# Designing a minibinder for the RCK N-terminal domain-containing protein of Candidatus Nanohaloarchaea

The target is the RCK N-terminal domain-containing protein from Candidatus Nanohaloarchaea, and the binder is a minibinder of 86 residues.

Target sequence: MFETVAIGFATTTLIAHLVEDREQYIFDKIFSQYDLDSEKSYVPNDIENHVILAGYDWKTKDLEKVVDNDVIVADYSLERIQDAEEKDLPHVLADLHSDEAWEKLEVEKASVIVSAIDDSKLVHKIEGLDVEAEKIVLTSDSDEVRDELREMLSEALK

Starting binder, the first reference: PPNYDGLTPGELDRIEFLHLQALIQRLKPQVLARIKEIREYAQRNGLSEEERMERLEAFAVDAIADKARKIDEIDAYFAAVRERNA

Computed backbone of the complex, before any changes:
């Protein structure tokens, strides 16, 4: 951690010597470290008819590969958001209990919401959303959950 | 420390996220205040641009390392909670 951070920031200081406003460049790089949303979220412009995967774990991984729709991963786990980022998937790191998170996800334009997170308040939040998207919520830990989610998603997208 | 017994893995993940968010919210104004102090000190004392930038860059390295240590402490704490609940 410390070695990687120090080496990465040394590169930033070298680049700063090449830019017109060195101090502003350093400021922008520092401040990006103190904003989880902007640093760990990416939603494409004009996304619509997309599938929102609330939770990106063993239950839901690879669901993006069985649909033609755009997919956005939503999670409040930094590690799982990093997994989505490594697969070049759109992603939002946010408190999924908040309305702001669902606005960032463009939920009004989504086709389907899939959630496998075992968080009962999140389940109630999703079920209470007044949106056109179909809601697939299955928090079971059984081995059958992956096949069941895939089947429900395929049916919802018909 | 709070009792997290009986919470699901999903609930713990959200709580950890809230701790990370709170950490960032506490650190950001501290970092801004220190940057402001460095800039004011440099202006009052007529420091060169190079002297000012050296101070800002040294602070930035320390601040980012401190944040990383605190994030690692949160990760370790919640890893232990999850192990106890497993």
């Amino acid at each position: 951690m410390f070695e990687t951070v120090a080496i990465g920031f040394a590169t930033t200081t070298l680049i700063a010597h090449l830019v017109e406003d060195r101090e502003q460049y350093i400021f922008d790089k520092i401040f990006s470290q103190y904003d989880l949303d902007s640093e760990k979220s990416y939603v494409p412009n004009d996304i619509e008819n997309h599938v929102i995967l609330a939770g990106y774990d063993w239950k839901t991984k690879d669901l993006e590969k069985v649909v033609d729709n755009d997919v956005i991963v939503a999670d409040y786990s930094l590690e799982r958001i990093q997994d989505a980022e490594e697969k070049d998937l759109p992603h939002v790191l946010a408190d999924l209990h908040s309305d702001e998170a669902w606005e960032k996800l463009e939920v009004e334009k989504a086709s389907v919401i899939v959630s496998a997170i075992d968080d009962s308040k999140l389940v109630h939040k999703i079920e209470g959303l007044d949106v056109e998207a179909e809601k697939i919520v299955l928090t079971s830990d059984s081995d059958e959950v992956r096949d069941e989610l895939r089947e429900m998603l395929s049916e919802a997208l018909k | 420390p709070p009792n997290y017994d009986g919470l699901t893995p999903g609930e713990l993940d959200r709580i950890e996220f809230l701790h990370l968010q709170a950490l960032i919210q506490r650190l950001k104004p501290q970092v801004l205040a220190r940057i402001k102090e460095i800039r004011e000190y440099a202006q009052r004392n007529g420091l060169s641009e190079e002297e000012r930038m050296e101070r800002l860059e040294a602070f930035a390295v320390d601040a980012i390392a401190d944040k990383a240590r605190k994030i690692d402490e949160i990760d370790a704490y919640f890893a232990a909670v999850r192990e106890r609940n497993a």

All structures and outcomes below were computed by a model; none has been tested in the laboratory.

## Helix 1 beside Y76 and D95

The first candidate carried R14→V + A65→Q. In the reference, R14 on the binder's helix 1 packed against Y76 and H97 of the target, formed a salt bridge with D95 and hydrogen-bonded to H97. A65, on helix 2, rested against target F2. R14→V + A65→Q in the binder, compared with the reference, produced far looser predicted binding, so the reference stayed as it was. The model gave no reliable placement for the variant, so its new contacts cannot be read. Valine has no charge to offer D95, which may have contributed, but the pair does not show which edit mattered.

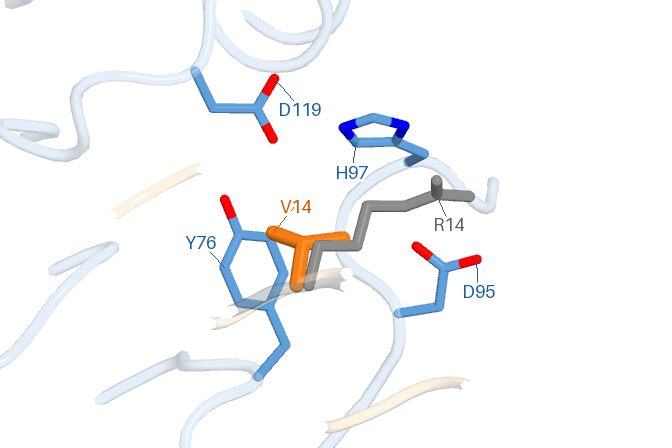
Close-up of R14→V laid onto the reference pose, with the old side chain gray, the new one orange and target residues Y76, D95, H97 and D119 blue. Here and below, any dashes link polar atoms that lie close in one sampled model; a bond that most other predictions lack is treated as absent in the text.

The next candidate combined F17→L + A65→G. F17, one turn along helix 1 from R14, sat against L36, Y76, L93, A94 and D95 of the target, while A65 again touched F2. It was binding to the target that was assessed for this variant, and it was predicted to bind far less strongly than the reference, which was kept. No trustworthy pose came back. Leucine is greasy but smaller than phenylalanine and lacks its ring, so it may have filled this site poorly; the share due to A65→G is unknown.

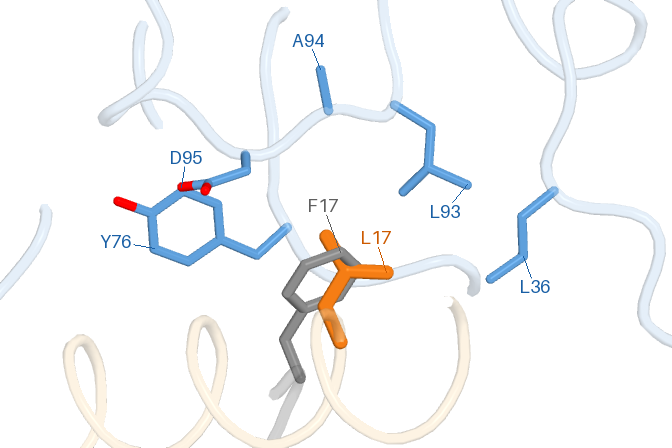
Close-up of F17→L, with target residues L36, Y76, L93, A94 and D95.

R14→V then appeared with a different partner, A60→M. R14 had the same contacts with Y76, D95 and H97, and A60 on helix 2 packed against target F9 and I30. Note: R14→V + A60→M was expected to weaken the complex with the target greatly, and neither edit was carried forward. The binder's position could not be predicted with any certainty. Losing the positive charge facing D95 is again a plausible factor, though the larger methionine at position 60 could also have played a part.

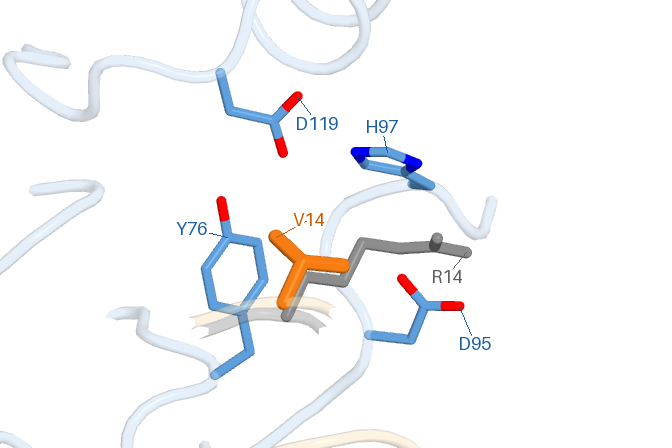
Close-up of R14→V, from the candidate that also carried A60→M, laid onto the reference pose with target residues Y76, D95, H97 and D119.

Another candidate paired R14→L + I64→V. R14 was still the residue bridging to target D95, and I64 on helix 2 packed against V5, F9 and Q33. R14→L + I64→V in the binder gave much looser predicted binding than the reference, which remained in place. The prediction did not settle on a usable pose. Leucine is longer than valine but equally uncharged, so it too would leave D95 without a partner. I64→V was a mild change in size, yet its effect was not separated.

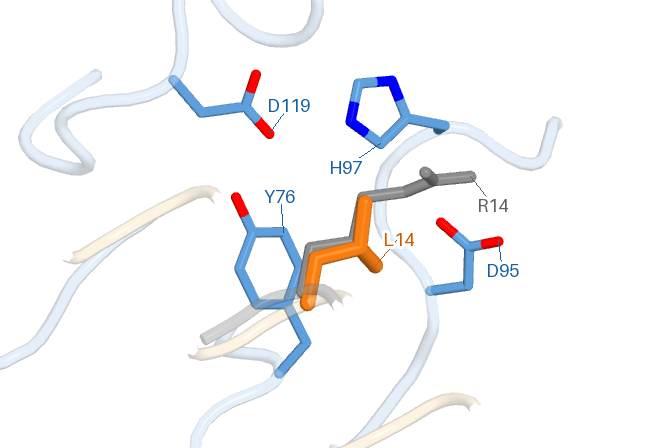
Close-up of R14→L, with target residues Y76, D95, H97 and D119.

## Helix 1 beside Y34, and R14 again

K28→F was made alone. K28 lay further along helix 1, where its side chain packed against target Y34. Binding to the target was assessed for the K28→F variant, which was predicted to bind far less strongly than the reference; K28 was retained. With no dependable pose, the new contacts are unknown. The old contact does not explain so large a drop, since phenylalanine could also pack against a tyrosine. The loss of lysine's positive charge is one possible reason.

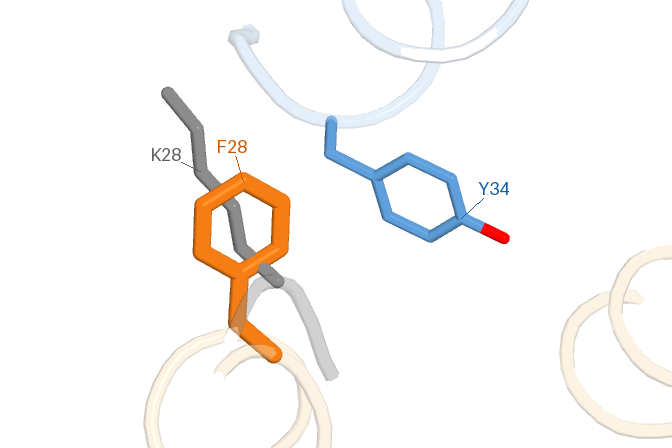
Close-up of K28→F laid onto the reference pose, with target residue Y34.

R14→Q + A63→G came next. R14 held its salt bridge to target D95 and its contacts with Y76 and H97, while the backbone of A63, on helix 2, hydrogen-bonded to Y34. Note: R14→Q + A63→G was expected to weaken the complex with the target by a wide margin, and the reference did not change. Once more, the model could not place the binder convincingly. Glutamine is polar and can hydrogen-bond, but it carries no charge for D95. The contribution of A63→G remains open.

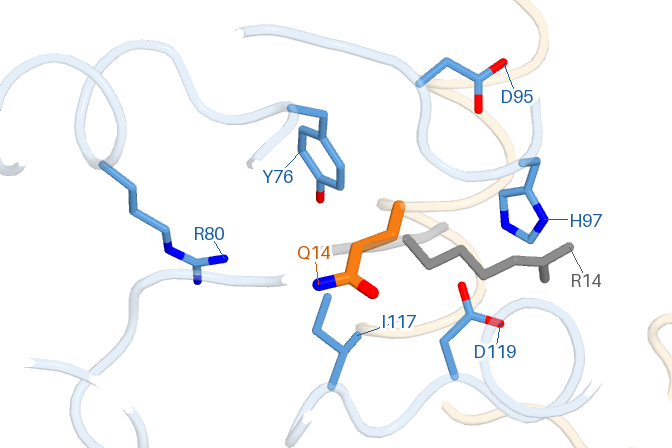
Close-up of R14→Q, with target residues Y76, R80, D95, H97, I117 and D119.

## Helix 2 beside R22

E57→Q changed a residue on helix 2 that packed against target T13 and formed a salt bridge with R22. E57→Q in the binder, compared with the reference, produced roughly equivalent predicted binding, and the reference kept E57. Q57 made no lasting contact with the target. The salt bridge from E50 to R22 and the packing of A65 on F2 were also lost. Glutamine lacks the charge to pair with R22, but that pairing seems to have added little in this pose.

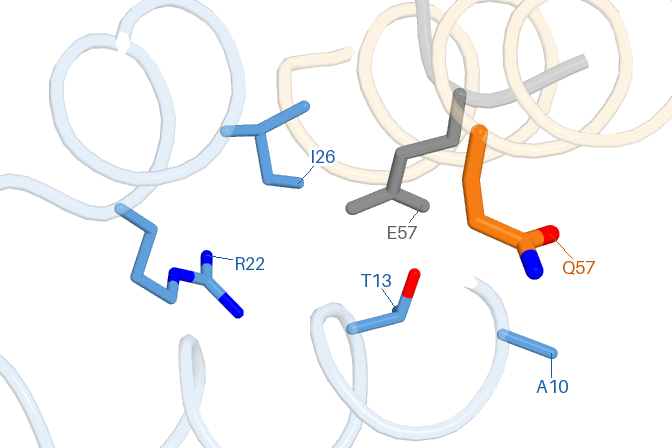
Close-up of E57→Q, with target residues A10, T13, R22 and I26.

## Helix 1 from R14 to L20, and K67 across from it

R14→V was now made on its own. The arginine's contacts were unchanged: packing on target Y76 and H97, a hydrogen bond to H97 and a salt bridge with D95. It was binding to the target that was assessed for the R14→V variant, and the prediction was of far weaker binding than the reference, so R14 stayed. No pose could be relied on. This candidate isolates the edit: the change at R14 was enough for a large predicted loss. Loss of the charge opposite D95 is the simplest inference, and it fits the valine, leucine and glutamine variants alike.

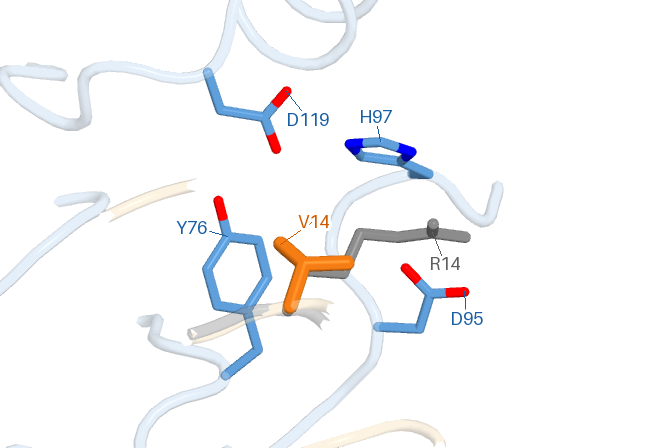
Close-up of the single edit R14→V laid onto the reference pose, with target residues Y76, D95, H97 and D119.

Q21→K altered a helix 1 residue that only grazed target L36. Note: Q21→K was expected to strengthen the complex with the target greatly, and this variant became the new reference. K21 packed against L36, and the whole binder shifted. I24 and L27 now met target F31, and K28 met F27, while L27, K28 and V31 gave up their packing on Y34. A positive charge may suit this side of the target, where D35, D37 and E39 lie close together in sequence, but the new contact at K21 does not by itself explain the size of the gain.

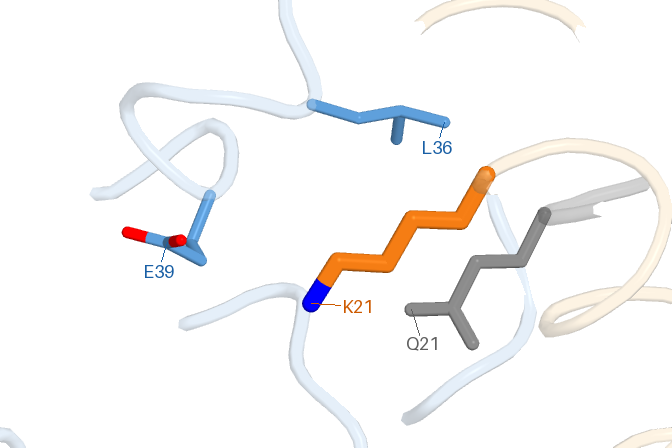
Close-up of Q21→K, with target residues L36 and E39.

L20→F + K67→W was built on that new reference. L20 made only slight contact with target L36. K67, on helix 2, used its side chain to hydrogen-bond to the backbone of I30 and also packed on F31. L20→F + K67→W in the binder resulted in far looser predicted binding than the reference, which was unchanged. F20 had no steady contact, whereas W67 packed on I30, F31 and Y34. K21 gained a salt bridge with target E39, but I24 and L27 lost F31, and A60 lost I26. Tryptophan's added bulk may have disturbed this packing, although the two edits cannot be separated.

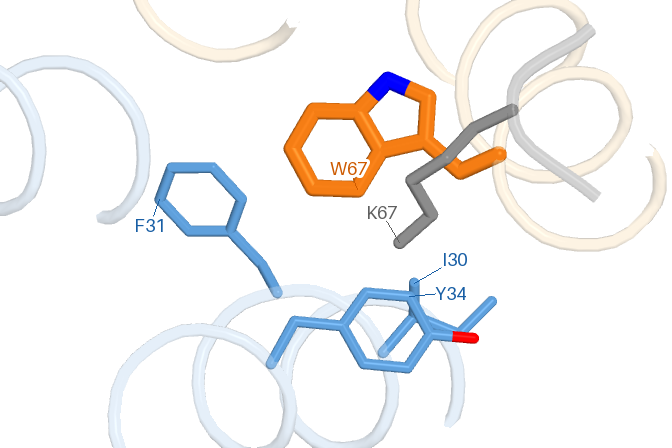
Close-up of K67→W with the old binder laid onto the new pose, showing target residues I30, F31 and Y34.

## Helix 1 from G10 to V31

G10→V changed a residue near the start of helix 1 whose backbone hydrogen-bonded to target Y76. Binding to the target was assessed for the G10→V variant, and it was predicted to be much weaker than that of the reference, so the glycine was kept. V10 packed against Y76, I117 and D119. Meanwhile, neighboring T8 lost its packing on D118 and its side chain's hydrogen bond to the D118 backbone, and E11 moved away from the like charge of D119. Glycine has no side chain, so valine's extra bulk probably crowded this spot.

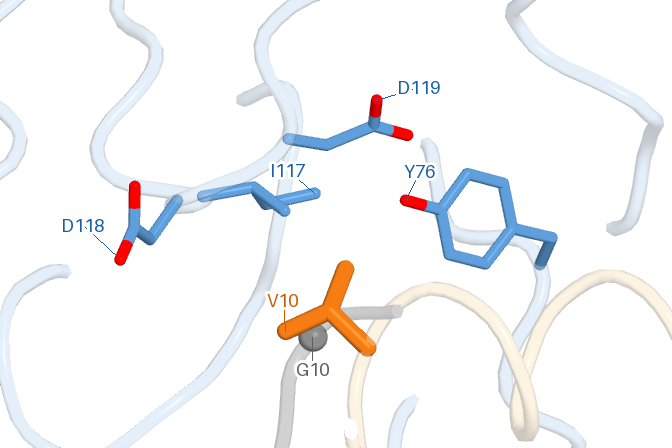
Close-up of G10→V, with target residues Y76, I117, D118 and D119.

F17→G + I24→M affected two helix 1 residues. F17 packed on target Y76, L93, A94 and D95, and I24 on F31 and Y34. Note: F17→G + I24→M was expected to weaken the complex with the target severely, and neither edit was kept. G17 touched nothing lastingly, and M24 retained only F31. The binder shifted: L32 moved onto target L14 and L18, I35 onto L18, and the contacts of T8 with D118 disappeared. Glycine leaves the place of a large aromatic side chain empty, a likely factor, but I24→M was not tested apart.

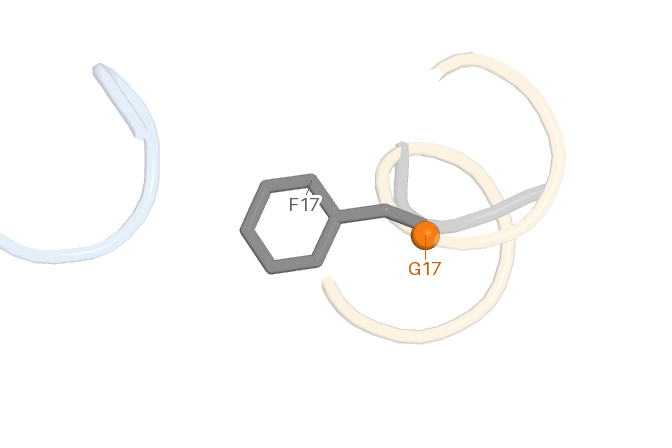
Close-up of F17→G with the old binder laid onto the new pose, where no target residue is near enough to be drawn.

V31→S lay further along helix 1, where V31 packed on target I30 and F31. V31→S in the binder produced plainly looser predicted binding than the reference, and V31 was retained. S31 packed on F31 and Y34 and gained a hydrogen bond to Y34. The pose shifted again: K21 formed a salt bridge with D37, and L27 and K28 returned to Y34, while I24 and L27 left F31 and K28 left F27. Small, polar serine probably suits this greasy patch less well than valine, even with its hydrogen bond.

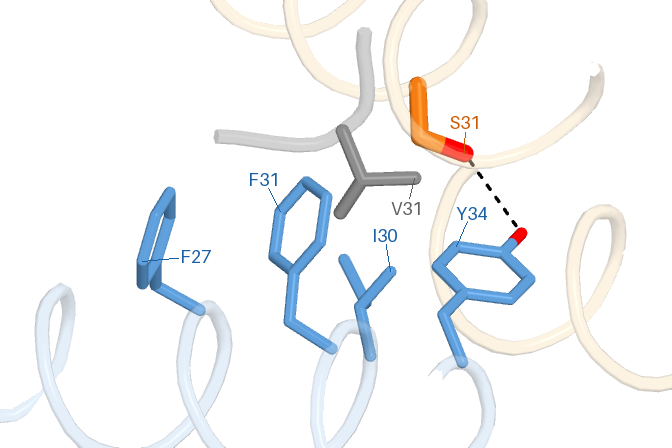
Close-up of V31→S, with target residues F27, I30, F31 and Y34.

## Helix 2 from M53 to D75

M53→Y + D75→R changed both ends of helix 2. M53 packed on target R22 and I26, while D75 had no steady contact. Binding to the target was assessed for this variant, which was predicted to bind more strongly than the reference by a clear margin; both edits were carried forward. Y53 still packed on R22 but no longer on I26. R75 hydrogen-bonded to Y34 and formed a salt bridge with E79. Arginine's charge is opposite to that of E79, whereas aspartate's is the same, which may explain part of the gain.

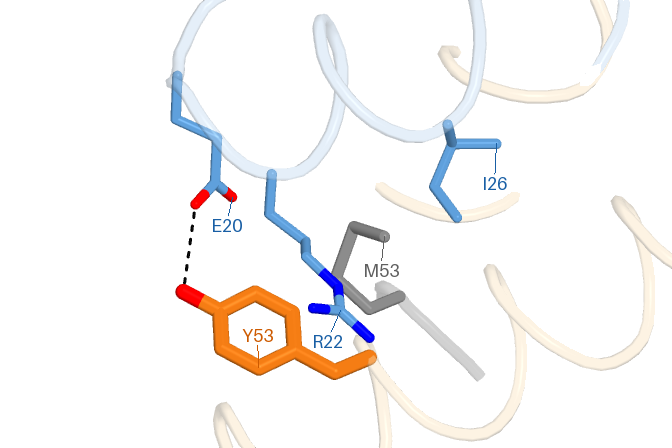
Close-up of M53→Y, with target residues E20, R22 and I26.

Y53→Q revisited that position, with R75 in place. Y53 packed on target R22. Note: Y53→Q was expected to leave the complex with the target about unchanged, and the reference kept its tyrosine. Q53 also packed on R22, and nearby E49 gained a salt bridge with the same residue. The aromatic ring therefore seems unnecessary here. That shifts suspicion for the earlier gain toward R75, without proving it, because D75→R was never made alone.

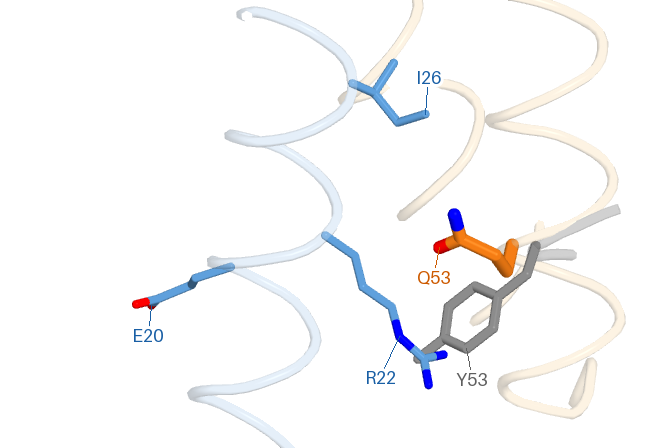
Close-up of Y53→Q, with target residues E20, R22 and I26.

F59→P replaced a helix 2 residue that packed on target I30. F59→P in the binder led to far looser predicted binding than the reference, so F59 remained. P59 made no steady contact, and the pose shifted. I24 gained L36, but V31 lost I30, L56 lost I26, and E57 lost its salt bridge with K29. Proline lacks phenylalanine's large aromatic ring and fits poorly within a helix, so either could be behind the loss.

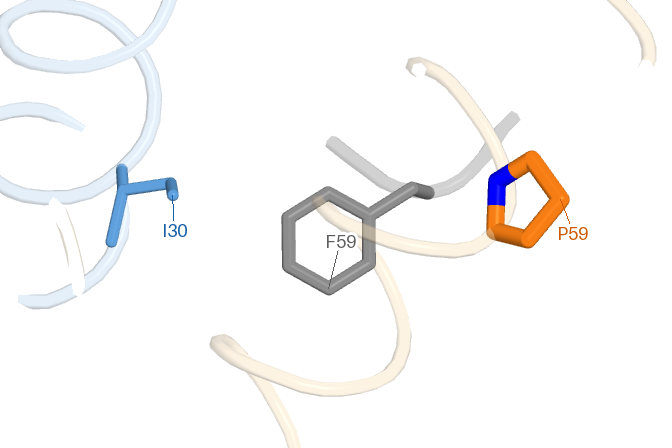
Close-up of F59→P, with target residue I30.

## The final complex

The overall best was the starting binder with Q21→K, M53→Y and D75→R, and it was predicted to bind far more strongly than the start.

Final binder: PPNYDGLTPGELDRIEFLHLKALIQRLKPQVLARIKEIREYAQRNGLSEEERYERLEAFAVDAIADKARKIDEIRAYFAAVRERNA

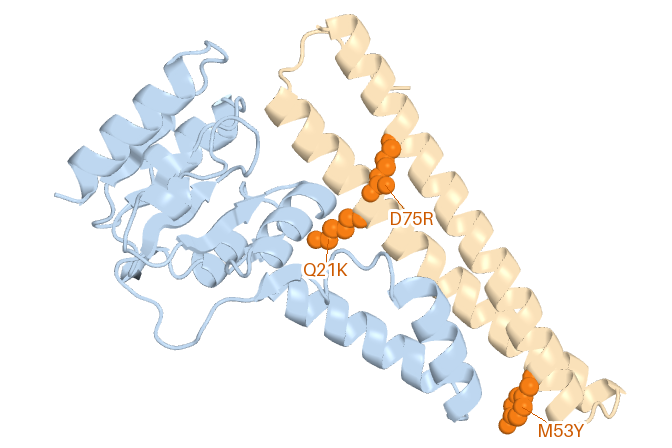
The whole final complex, with the target pale blue, the binder pale orange and the side chains that differ from the start shown as orange spheres.

## What this target wants from a binder

The predictions favor a positively charged arginine at position 14, facing target D95 beside Y76 and H97. Uncharged replacements are best avoided: valine failed to hold up in the model even as a single edit, and leucine and glutamine fared no better in pairs. Position 17 appears to want a large aromatic side chain against Y76, L93 and A94, though both of its variants came with a second edit. Position 10 favors glycine, with no added bulk.

In the middle of helix 1, lysine is favored at positions 21 and 28, near the target's acidic D35 and D37. Position 31 prefers a greasy side chain against I30 and F31 over a small polar one. Across on helix 2, F59 should stay aromatic, and proline should be avoided there. Keeping K67 is the cautious choice, since its tryptophan variant was tested only alongside L20→F.

Arginine at position 75 is promising opposite E79 and Y34, though its credit is shared with M53→Y. Position 53 looks tolerant, accepting tyrosine or glutamine beside R22. Position 57 tolerated the loss of its charge in the starting pose, but this was not rechecked in the final one, where E57 pairs with both R22 and K29.